Mutating an antibody Fv against a CoA-binding domain

The target was a CoA-binding domain-containing protein from Bacillota, or possibly one domain of it, and the binder was an antibody Fv. Every structure and outcome described here was computed, and none was measured in a laboratory.

Target sequence: MDYVEEALKRKVWAVVGATDTKEKFGYKIYKNLKLSGYTVYPVNPHYQSVDGDICYESLLKLPVLPEVVDMVVSPKIGDKFVEEAAKLGVDIIWFQPGAESEELVNKAKNLGLNVVYNTCVMIESDKRK

Starting design: VH: QVQLVQSGAEVKKPGSSVKVSCKASGGTFSNDYIHWVRQAPGQGLEWIGRIDHSDDRTNYNQKFKGRATITADKSTSTAYMELSSLRSEDTAVYYCARDTNDDDDPKYYWGQGTLVTVSS VL: QIQLTQSPSSLSASVGDRVTITCSASSSYASIYWYQQKPGKAPKAWIYYDVKLYSGVPSRFSGSGSGTDYTLTISSLQPEDFATYYCQQELMVLLTFGGGTKVEIK

Co-folded model of the target and the binder:
Amino acid sequence: MDYVEEALKRKVWAVVGATDTKEKFGYKIYKNLKLSGYTVYPVNPHYQSVDGDICYESLLKLPVLPEVVDMVVSPKIGDKFVEEAAKLGVDIIWFQPGAESEELVNKAKNLGLNVVYNTCVMIESDKRK
Amino acid sequence: QVQLVQSGAEVKKPGSSVKVSCKASGGTFSNDYIHWVRQAPGQGLEWIGRIDHSDDRTNYNQKFKGRATITADKSTSTAYMELSSLRSEDTAVYYCARDTNDDDDPKYYWGQGTLVTVSS
Amino acid sequence: QIQLTQSPSSLSASVGDRVTITCSASSSYASIYWYQQKPGKAPKAWIYYDVKLYSGVPSRFSGSGSGTDYTLTISSLQPEDFATYYCQQELMVLLTFGGGTKVEIK
Repeated sequence: MDYVEEALKRKVWAVVGATDTKEKFGYKIYKNLKLSGYTVYPVNPHYQSVDGDICYESLLKLPVLPEVVDMVVSPKIGDKFVEEAAKLGVDIIWFQPGAESEELVNKAKNLGLNVVYNTCVMIESDKRK
Repeated sequence: QVQLVQSGAEVKKPGSSVKVSCKASGGTFSNDYIHWVRQAPGQGLEWIGRIDHSDDRTNYNQKFKGRATITADKSTSTAYMELSSLRSEDTAVYYCARDTNDDDDPKYYWGQGTLVTVSS
Repeated sequence: QIQLTQSPSSLSASVGDRVTITCSASSSYASIYWYQQKPGKAPKAWIYYDVKLYSGVPSRFSGSGSGTDYTLTISSLQPEDFATYYCQQELMVLLTFGGGTKVEIK
């Protein structure tokens, strides 16, 4: 069950842990996905905006349902967002390297989410250009 | 003011194991990663692995996977690195380094180093 | 996976010289950190996020970088700057250090 191809075919994404600090992965991933043509929403309770776009404090506050949630936060922080994604019926959740744990991946699967982990979205997206 | 104090130097025989400790003081450990890095005489820095002190999740350099075990004891604010099946090329100064995991002001604090000598 | 190539491996310079050290990364996905190390001492955090100086680092130090090419520059070398400098990068939760650049007195 490899959902990498399926995730990259979706159009609407949310990046949990997007930041406005250009040197951090949350910014780099958010920017990379935008430049690749996806519709992307930044989610981070510590920011009002990311790369000039409105940033949302939670997945529940998004104006649309994201098809893919990209997790760029520690498993401890990500726990509540996995619950939010499940409540919303998000199709795919993708844990960036360092965002996953065995417990959190199993929780996401048990909540009915399709899970991607152990690979970076920027690397996988760039392979297919 | 964060301080990292490591255990003292050790002399070991090939095939044995060593366990180095790294005790933190002067701050909270709750969000920190503890990294282990070694430096053989006259050589550069080599990353061994890390532990997320909050949930004991570890990541290792593939070179050391199977030989290195990194653990933490939250009650004593101490991290440990154990290296098994020692060889002479494992002779090095072993450092712990604390990553405060602060996105706005990331800081790395280094222990003083522990010399491990592996000789027959 | 990640490789960091530092150059030069060593250099000799005089007090007052402008010194530039390079770090070439195999990946542009991650930021670079720099460390200063003196003989017999632990490394010290020096520069983070490519360009930002840690507290207490003299303003004669600067970092820069674009794509995969990063530099550490000392605008006017001082006696206390003779040390080995390492770049470091983290990607896929793996840390990698460059081979180091030793700055020696001429």

Residues are numbered sequentially along each chain, not by an antibody scheme, and binder residues are marked heavy or light.

The starting design sat on the target mostly through its light chain. In CDR-L1, light Tyr29 lay against target Met122, Ile123 and Asp126 and hydrogen-bonded to the last of these, while light Ser31 bonded to the backbone of target Glu23. Light Ala30 and CDR-L3's Leu91 touched target Phe25, light Met92 and Val93 met target Pro97, and light Tyr49 rested on target Glu23 and Lys24. Heavy Arg57 in CDR-H2 lay against target Pro75 and Ser101, and heavy Asp103 in CDR-H3 formed a salt bridge with target Lys24. Each variant was made from the best design so far, the incumbent, and compared with it.

1. In the heavy Arg57 to His variant, predicted binding was about as strong as in the starting design. Histidine kept the contacts with target Pro75 and Ser101 and added a hydrogen bond to the backbone of target Glu100. Elsewhere, CDR-L1 gained hydrogen bonds to target Lys28, and light Ala30 left target Phe25. The new bonds brought no clear advantage, and the mutation was not kept.

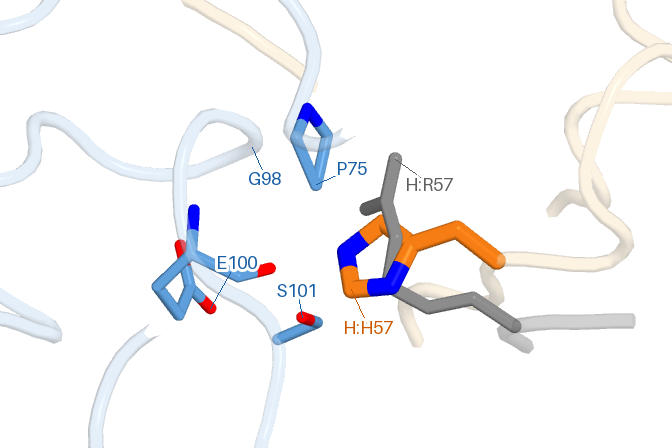
Heavy Arg57 to His, with the old side chain gray, the new one orange, and target Pro75, Gly98, Glu100 and Ser101 blue. In every panel, a dashed line is a polar contact in that particular model; the text counts only contacts that most of the models share.

2. The outcome of light Met92 to Phe was a predicted loss of binding. Methionine had touched target Pro97, whereas the variant could not be placed reliably on the target. A rigid ring may have been harder to accommodate in this design than a flexible chain, but there were no dependable contacts to show it. The starting design remained the incumbent.

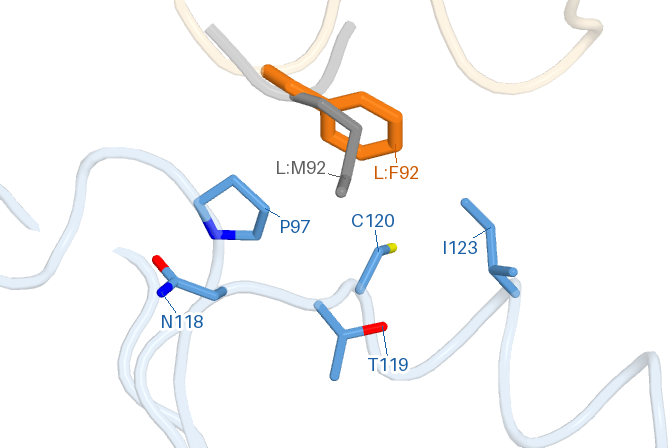
Light Met92 to Phe, with target Pro97, Asn118, Thr119, Cys120 and Ile123.

3. Taken alone, light Ser31 to Asn gave a variant expected to bind more tightly than the incumbent. Asparagine kept the hydrogen bond to the backbone of target Glu23 and added one to target Lys28, plausibly because its longer amide side chain can donate to one partner while accepting from another. Light Tyr29 also gained hydrogen bonds to target Lys28 and Asn32, though it left target Ile123, and light Ala30 left target Phe25. This variant became the incumbent.

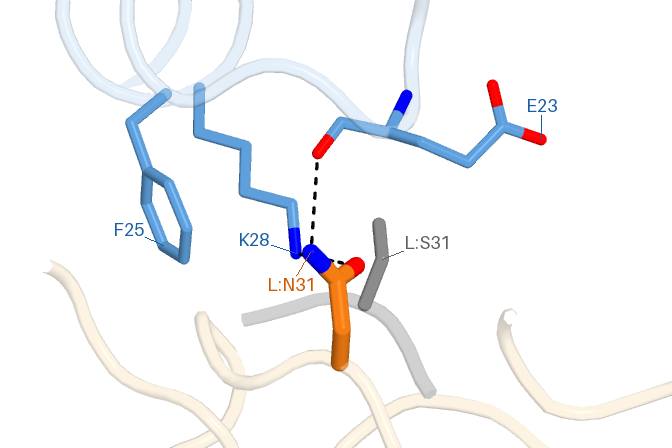
Light Ser31 to Asn, with target Glu23, Phe25 and Lys28.

4. Light Met92 to Phe, now made alongside light Asn31, was predicted to be a wash. In this incumbent, methionine already reached a largely nonpolar patch of target Phe25, Ile29, Pro97 and Cys120. Phenylalanine covered the same residues and added target Gln96. Perhaps offsetting that, light Tyr29 lost its packing against target Asn32, and light Leu91 lost target Ile123. Methionine stayed.

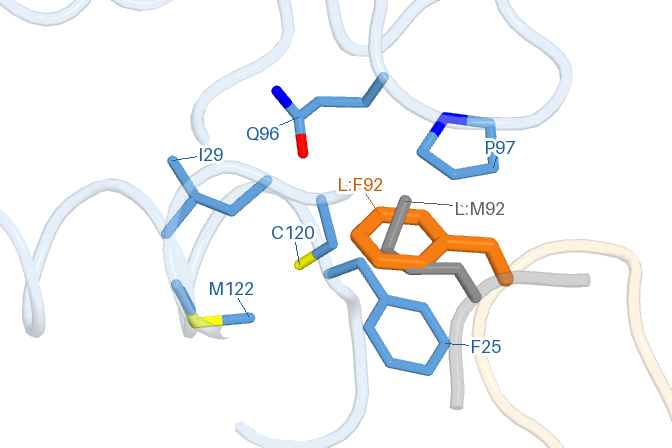
Light Met92 to Phe, with target Phe25, Ile29, Gln96, Pro97, Cys120 and Met122.

5. In the light Leu91 to Pro variant, modelled binding was far weaker than in the incumbent. Leucine had rested against target Ile123, and with proline no trustworthy arrangement emerged. Proline has less reach and restricts the backbone, so it may have both removed a contact and distorted CDR-L3. The mutation was dropped.

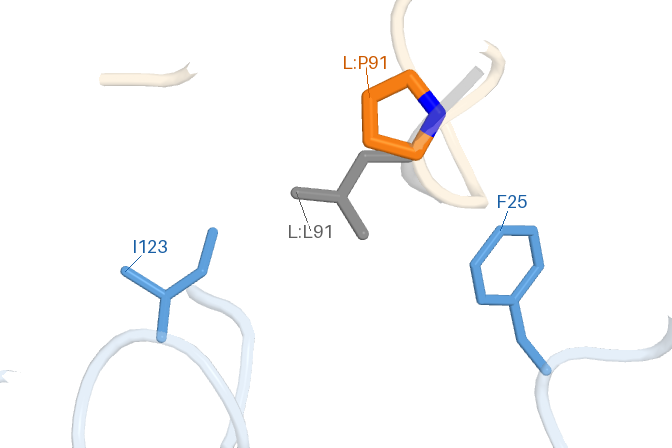
Light Leu91 to Pro, laid onto the earlier design's pose, with target Phe25 and Ile123.

6. The outcome of heavy Asp55 to Glu together with light Leu91 to Phe was a predicted gain in binding. Aspartate had made no consistent contact, while glutamate, one carbon longer, hydrogen-bonded to target Ser74 and lay against target Lys76. Phenylalanine kept leucine's contact with target Ile123 and extended to target Phe25 and Cys120. Light Tyr29 also shifted its packing from target Asn32 to Ile123. Either mutation could have helped, so neither could be credited alone. Both were carried forward.

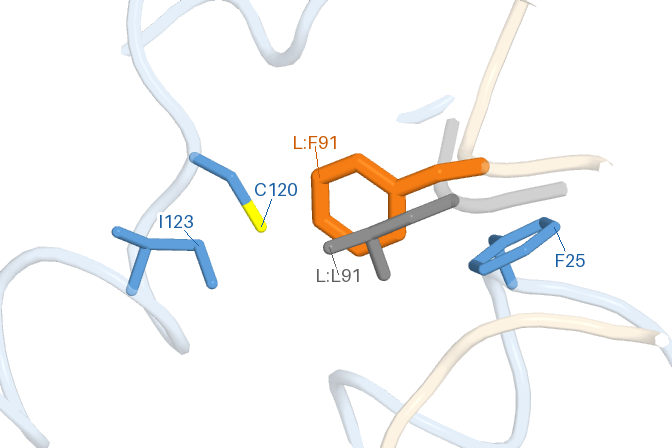
Light Leu91 to Phe, with target Phe25, Cys120 and Ile123.

7. The heavy Glu55 to Leu variant was expected to bind less tightly than the incumbent. Leucine still touched target Lys76 but could not hydrogen-bond to target Ser74. This suggested that glutamate's polar tip mattered as well as its length, perhaps aided by having a negative charge near the lysine. Glutamate was retained.

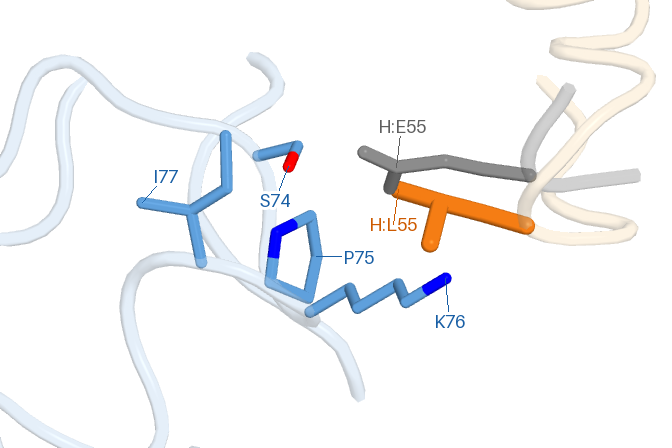
Heavy Glu55 to Leu, with target Ser74, Pro75, Lys76 and Ile77.

8. Light Tyr29 to Arg was a predicted setback. Tyrosine had hydrogen-bonded to target Asn32 and Asp126 while lying across target Met122, Ile123 and Asp126. Arginine kept the backbone bond to target Lys28 and formed a salt bridge with target Asp126, but packed only against target Met122, which light Phe91 now also touched. It also brought its positive charge close to target Lys129. The salt bridge apparently did not repay that repulsion and the lost contacts, and tyrosine stayed.

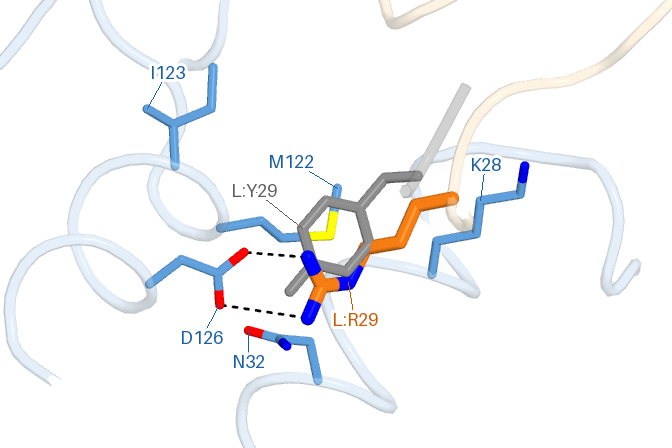
Light Tyr29 to Arg, with target Lys28, Asn32, Met122, Ile123 and Asp126.

9. In the light Tyr29 to Glu variant, computed binding was weaker than in the incumbent. Glutamate kept the backbone bond and lay against target Lys28 and Met122, and light Phe91 again reached target Met122. The contacts that tyrosine made with target Asn32, Ile123 and Asp126 were gone. Since both charges fared worse, the site seemed to prefer a broad, neutral ring with a polar tip. The incumbent was unchanged.

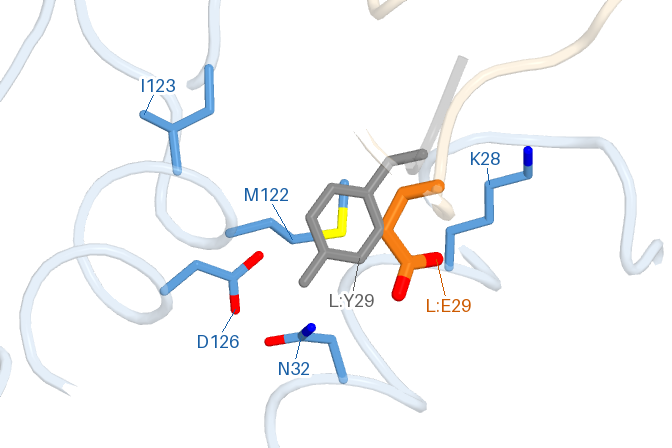
Light Tyr29 to Glu, with target Lys28, Asn32, Met122, Ile123 and Asp126.

10. The outcome of heavy Arg57 to His, made in the current incumbent, was a predicted gain in binding. Both residues touched target Pro75, but arginine hydrogen-bonded to the backbone of target Gly98 and histidine to that of target Glu100. Histidine had made the same bond in variant 1 without benefit, so the contacts alone did not explain the gain. The mutations adopted since then may have changed how well the smaller side chain fitted. Histidine was carried forward.

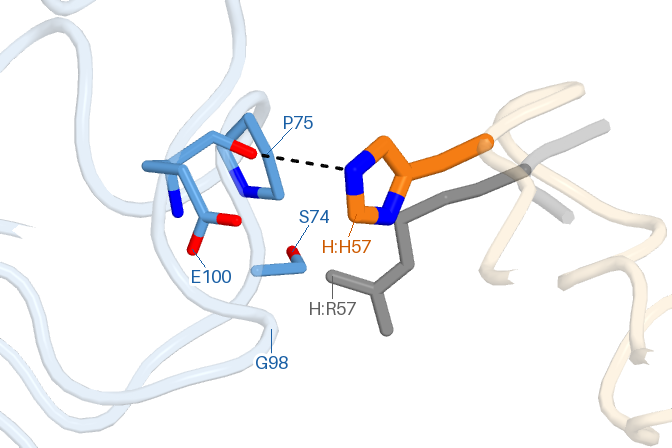
Heavy Arg57 to His, with target Ser74, Pro75, Gly98 and Glu100.

11. Light Met92 to Phe, added to this new incumbent, gave a variant expected to bind more tightly. Methionine here touched target Phe25, Ile29 and Pro97, and phenylalanine kept these while adding target Gln96 and Cys120. Unlike in variant 4, no neighboring contact was lost, so the ring may have filled the patch without disturbing its surroundings. The same mutation had thus been harmful, neutral and helpful in different backgrounds. This variant became the incumbent.

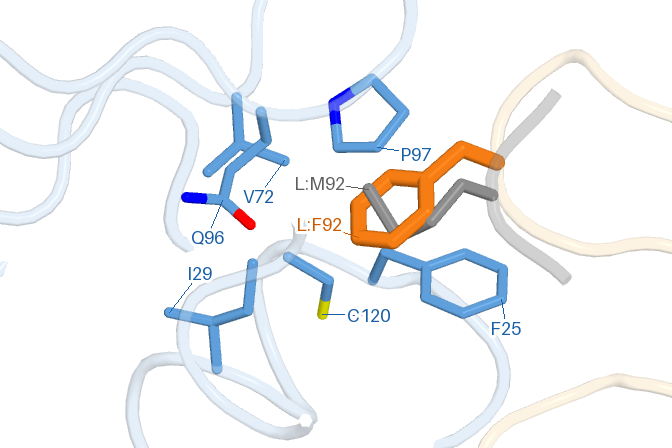
Light Met92 to Phe, with target Phe25, Ile29, Val72, Gln96, Pro97 and Cys120.

12. Light Glu90 to Tyr with light Val93 to Tyr was predicted to be a large setback. Light position 90 only grazed target Phe25 before and after, while light Tyr93 added target Pro97 to valine's contact with target Gly98. CDR-L1 gained some packing against target Glu23 and Phe25, but light Asn31 lost its bond to the backbone of target Glu23. Light Tyr29 also lost its bond to target Asn32 and its packing against target Asp126. The added bulk may have displaced CDR-L1, though neither mutation could be blamed alone. Both were discarded.

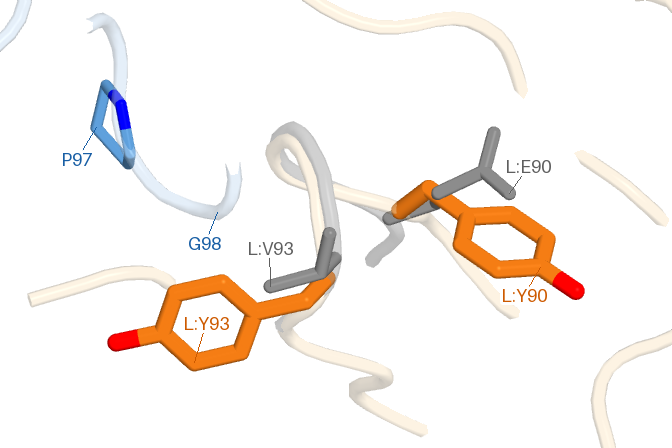
Light Val93 to Tyr and light Glu90 to Tyr, with target Pro97 and Gly98.

13. In the light Asn31 to Val variant, predicted binding was weaker than in the incumbent. Valine's nonpolar side chain only brushed target Glu23, Phe25 and Lys28, and asparagine's hydrogen bonds disappeared. So did the backbone bond from light Tyr29 to target Lys28 and the salt bridge from light Lys52 to target Glu23. A new salt bridge between light Glu90 and target Lys24 apparently did not compensate. Asparagine, which seemed to support a wider polar network, was kept.

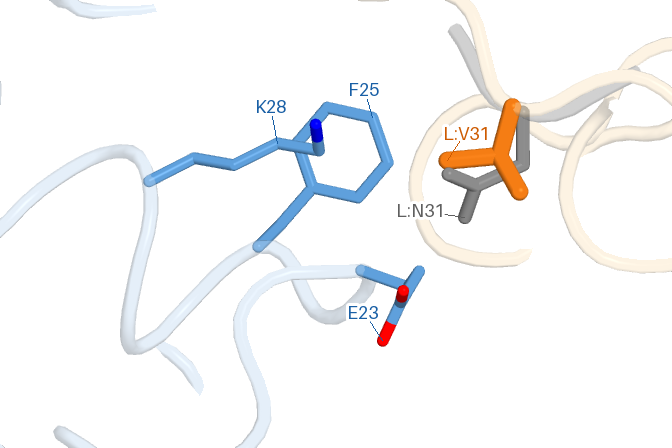
Light Asn31 to Val, with target Glu23, Phe25 and Lys28.

14. The outcome of heavy Pro106 to Val was no real change in computed binding. Neither residue at this CDR-H3 position made a lasting contact with the target, which probably explained why the exchange mattered so little. Proline stayed.

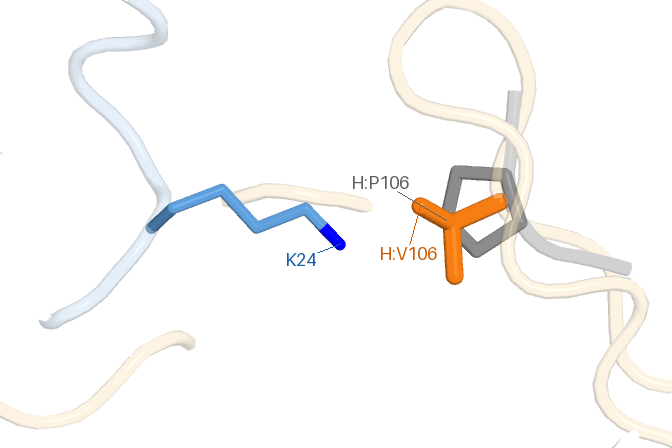
Heavy Pro106 to Val, with target Lys24.

15. Taken alone, heavy Asn101 to Asp gave a variant expected to bind about as tightly as the incumbent. Asparagine had no consistent contact, and aspartate gained a hydrogen bond to target Lys24. That bond used its backbone, so the new negative charge may have contributed little. The mutation was not adopted.

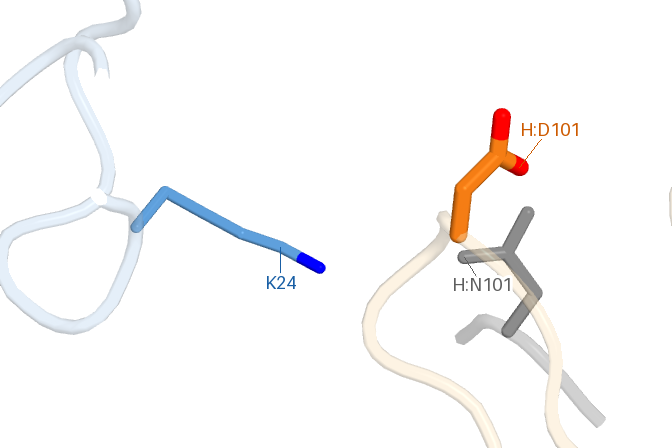
Heavy Asn101 to Asp, with target Lys24.

16. Light Phe91 to Gly was a large predicted setback. The ring had lain against target Phe25, Cys120 and Ile123, and without it the binder's placement became uncertain. Glycine offers no side chain for packing and may also have loosened the loop. Together with the proline result, this pointed to a need for hydrophobic bulk here, and phenylalanine was retained.

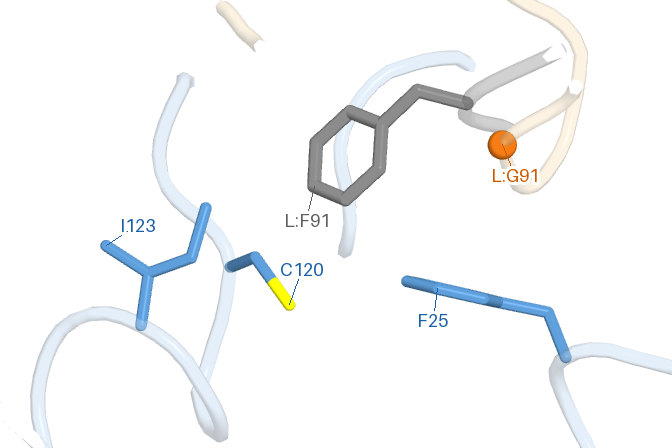
Light Phe91 to Gly, with target Phe25, Cys120 and Ile123.

The best design overall was variant 11, which carried heavy Asp55 to Glu, heavy Arg57 to His, light Ser31 to Asn, light Leu91 to Phe and light Met92 to Phe. Its interface was modelled with confidence, and it was predicted to bind far better than the starting design.

Final design: VH: QVQLVQSGAEVKKPGSSVKVSCKASGGTFSNDYIHWVRQAPGQGLEWIGRIDHSEDHTNYNQKFKGRATITADKSTSTAYMELSSLRSEDTAVYYCARDTNDDDDPKYYWGQGTLVTVSS VL: QIQLTQSPSSLSASVGDRVTITCSASSSYANIYWYQQKPGKAPKAWIYYDVKLYSGVPSRFSGSGSGTDYTLTISSLQPEDFATYYCQQEFFVLLTFGGGTKVEIK

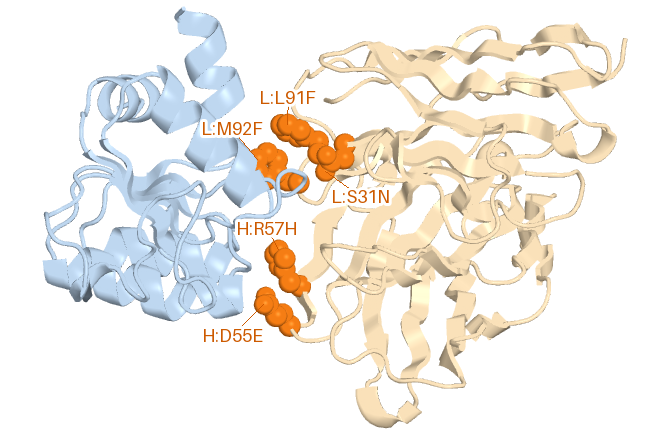
The final complex, with the target pale blue, the binder pale orange, and side chains that differ from the start as orange spheres.

Against this target, the predictions favored a hydrophobic center with hydrogen bonds around it. Phenylalanines at light 91 and 92 together covered target Phe25, Ile29, Pro97, Cys120 and Ile123. Light 29 did best as a tyrosine, able both to pack on the target helix bearing Met122 and Asp126 and to form hydrogen bonds, and light 31 as an asparagine linking target Glu23 and Lys28. On the heavy chain, the preferred residues were a glutamate at 55 that reached target Ser74 and a histidine at 57 beside target Pro75 and Glu100.

The predictions disfavored proline or glycine at light 91, arginine or glutamate at light 29, the nonpolar replacements tried at light 31 and heavy 55, and paired tyrosines at light 90 and 93. The mutations tried in CDR-H3 made little difference. Heavy His57 and light Phe92 were favored only after other positions had changed, so a mutation that fails in one design can be worth testing again in a later one.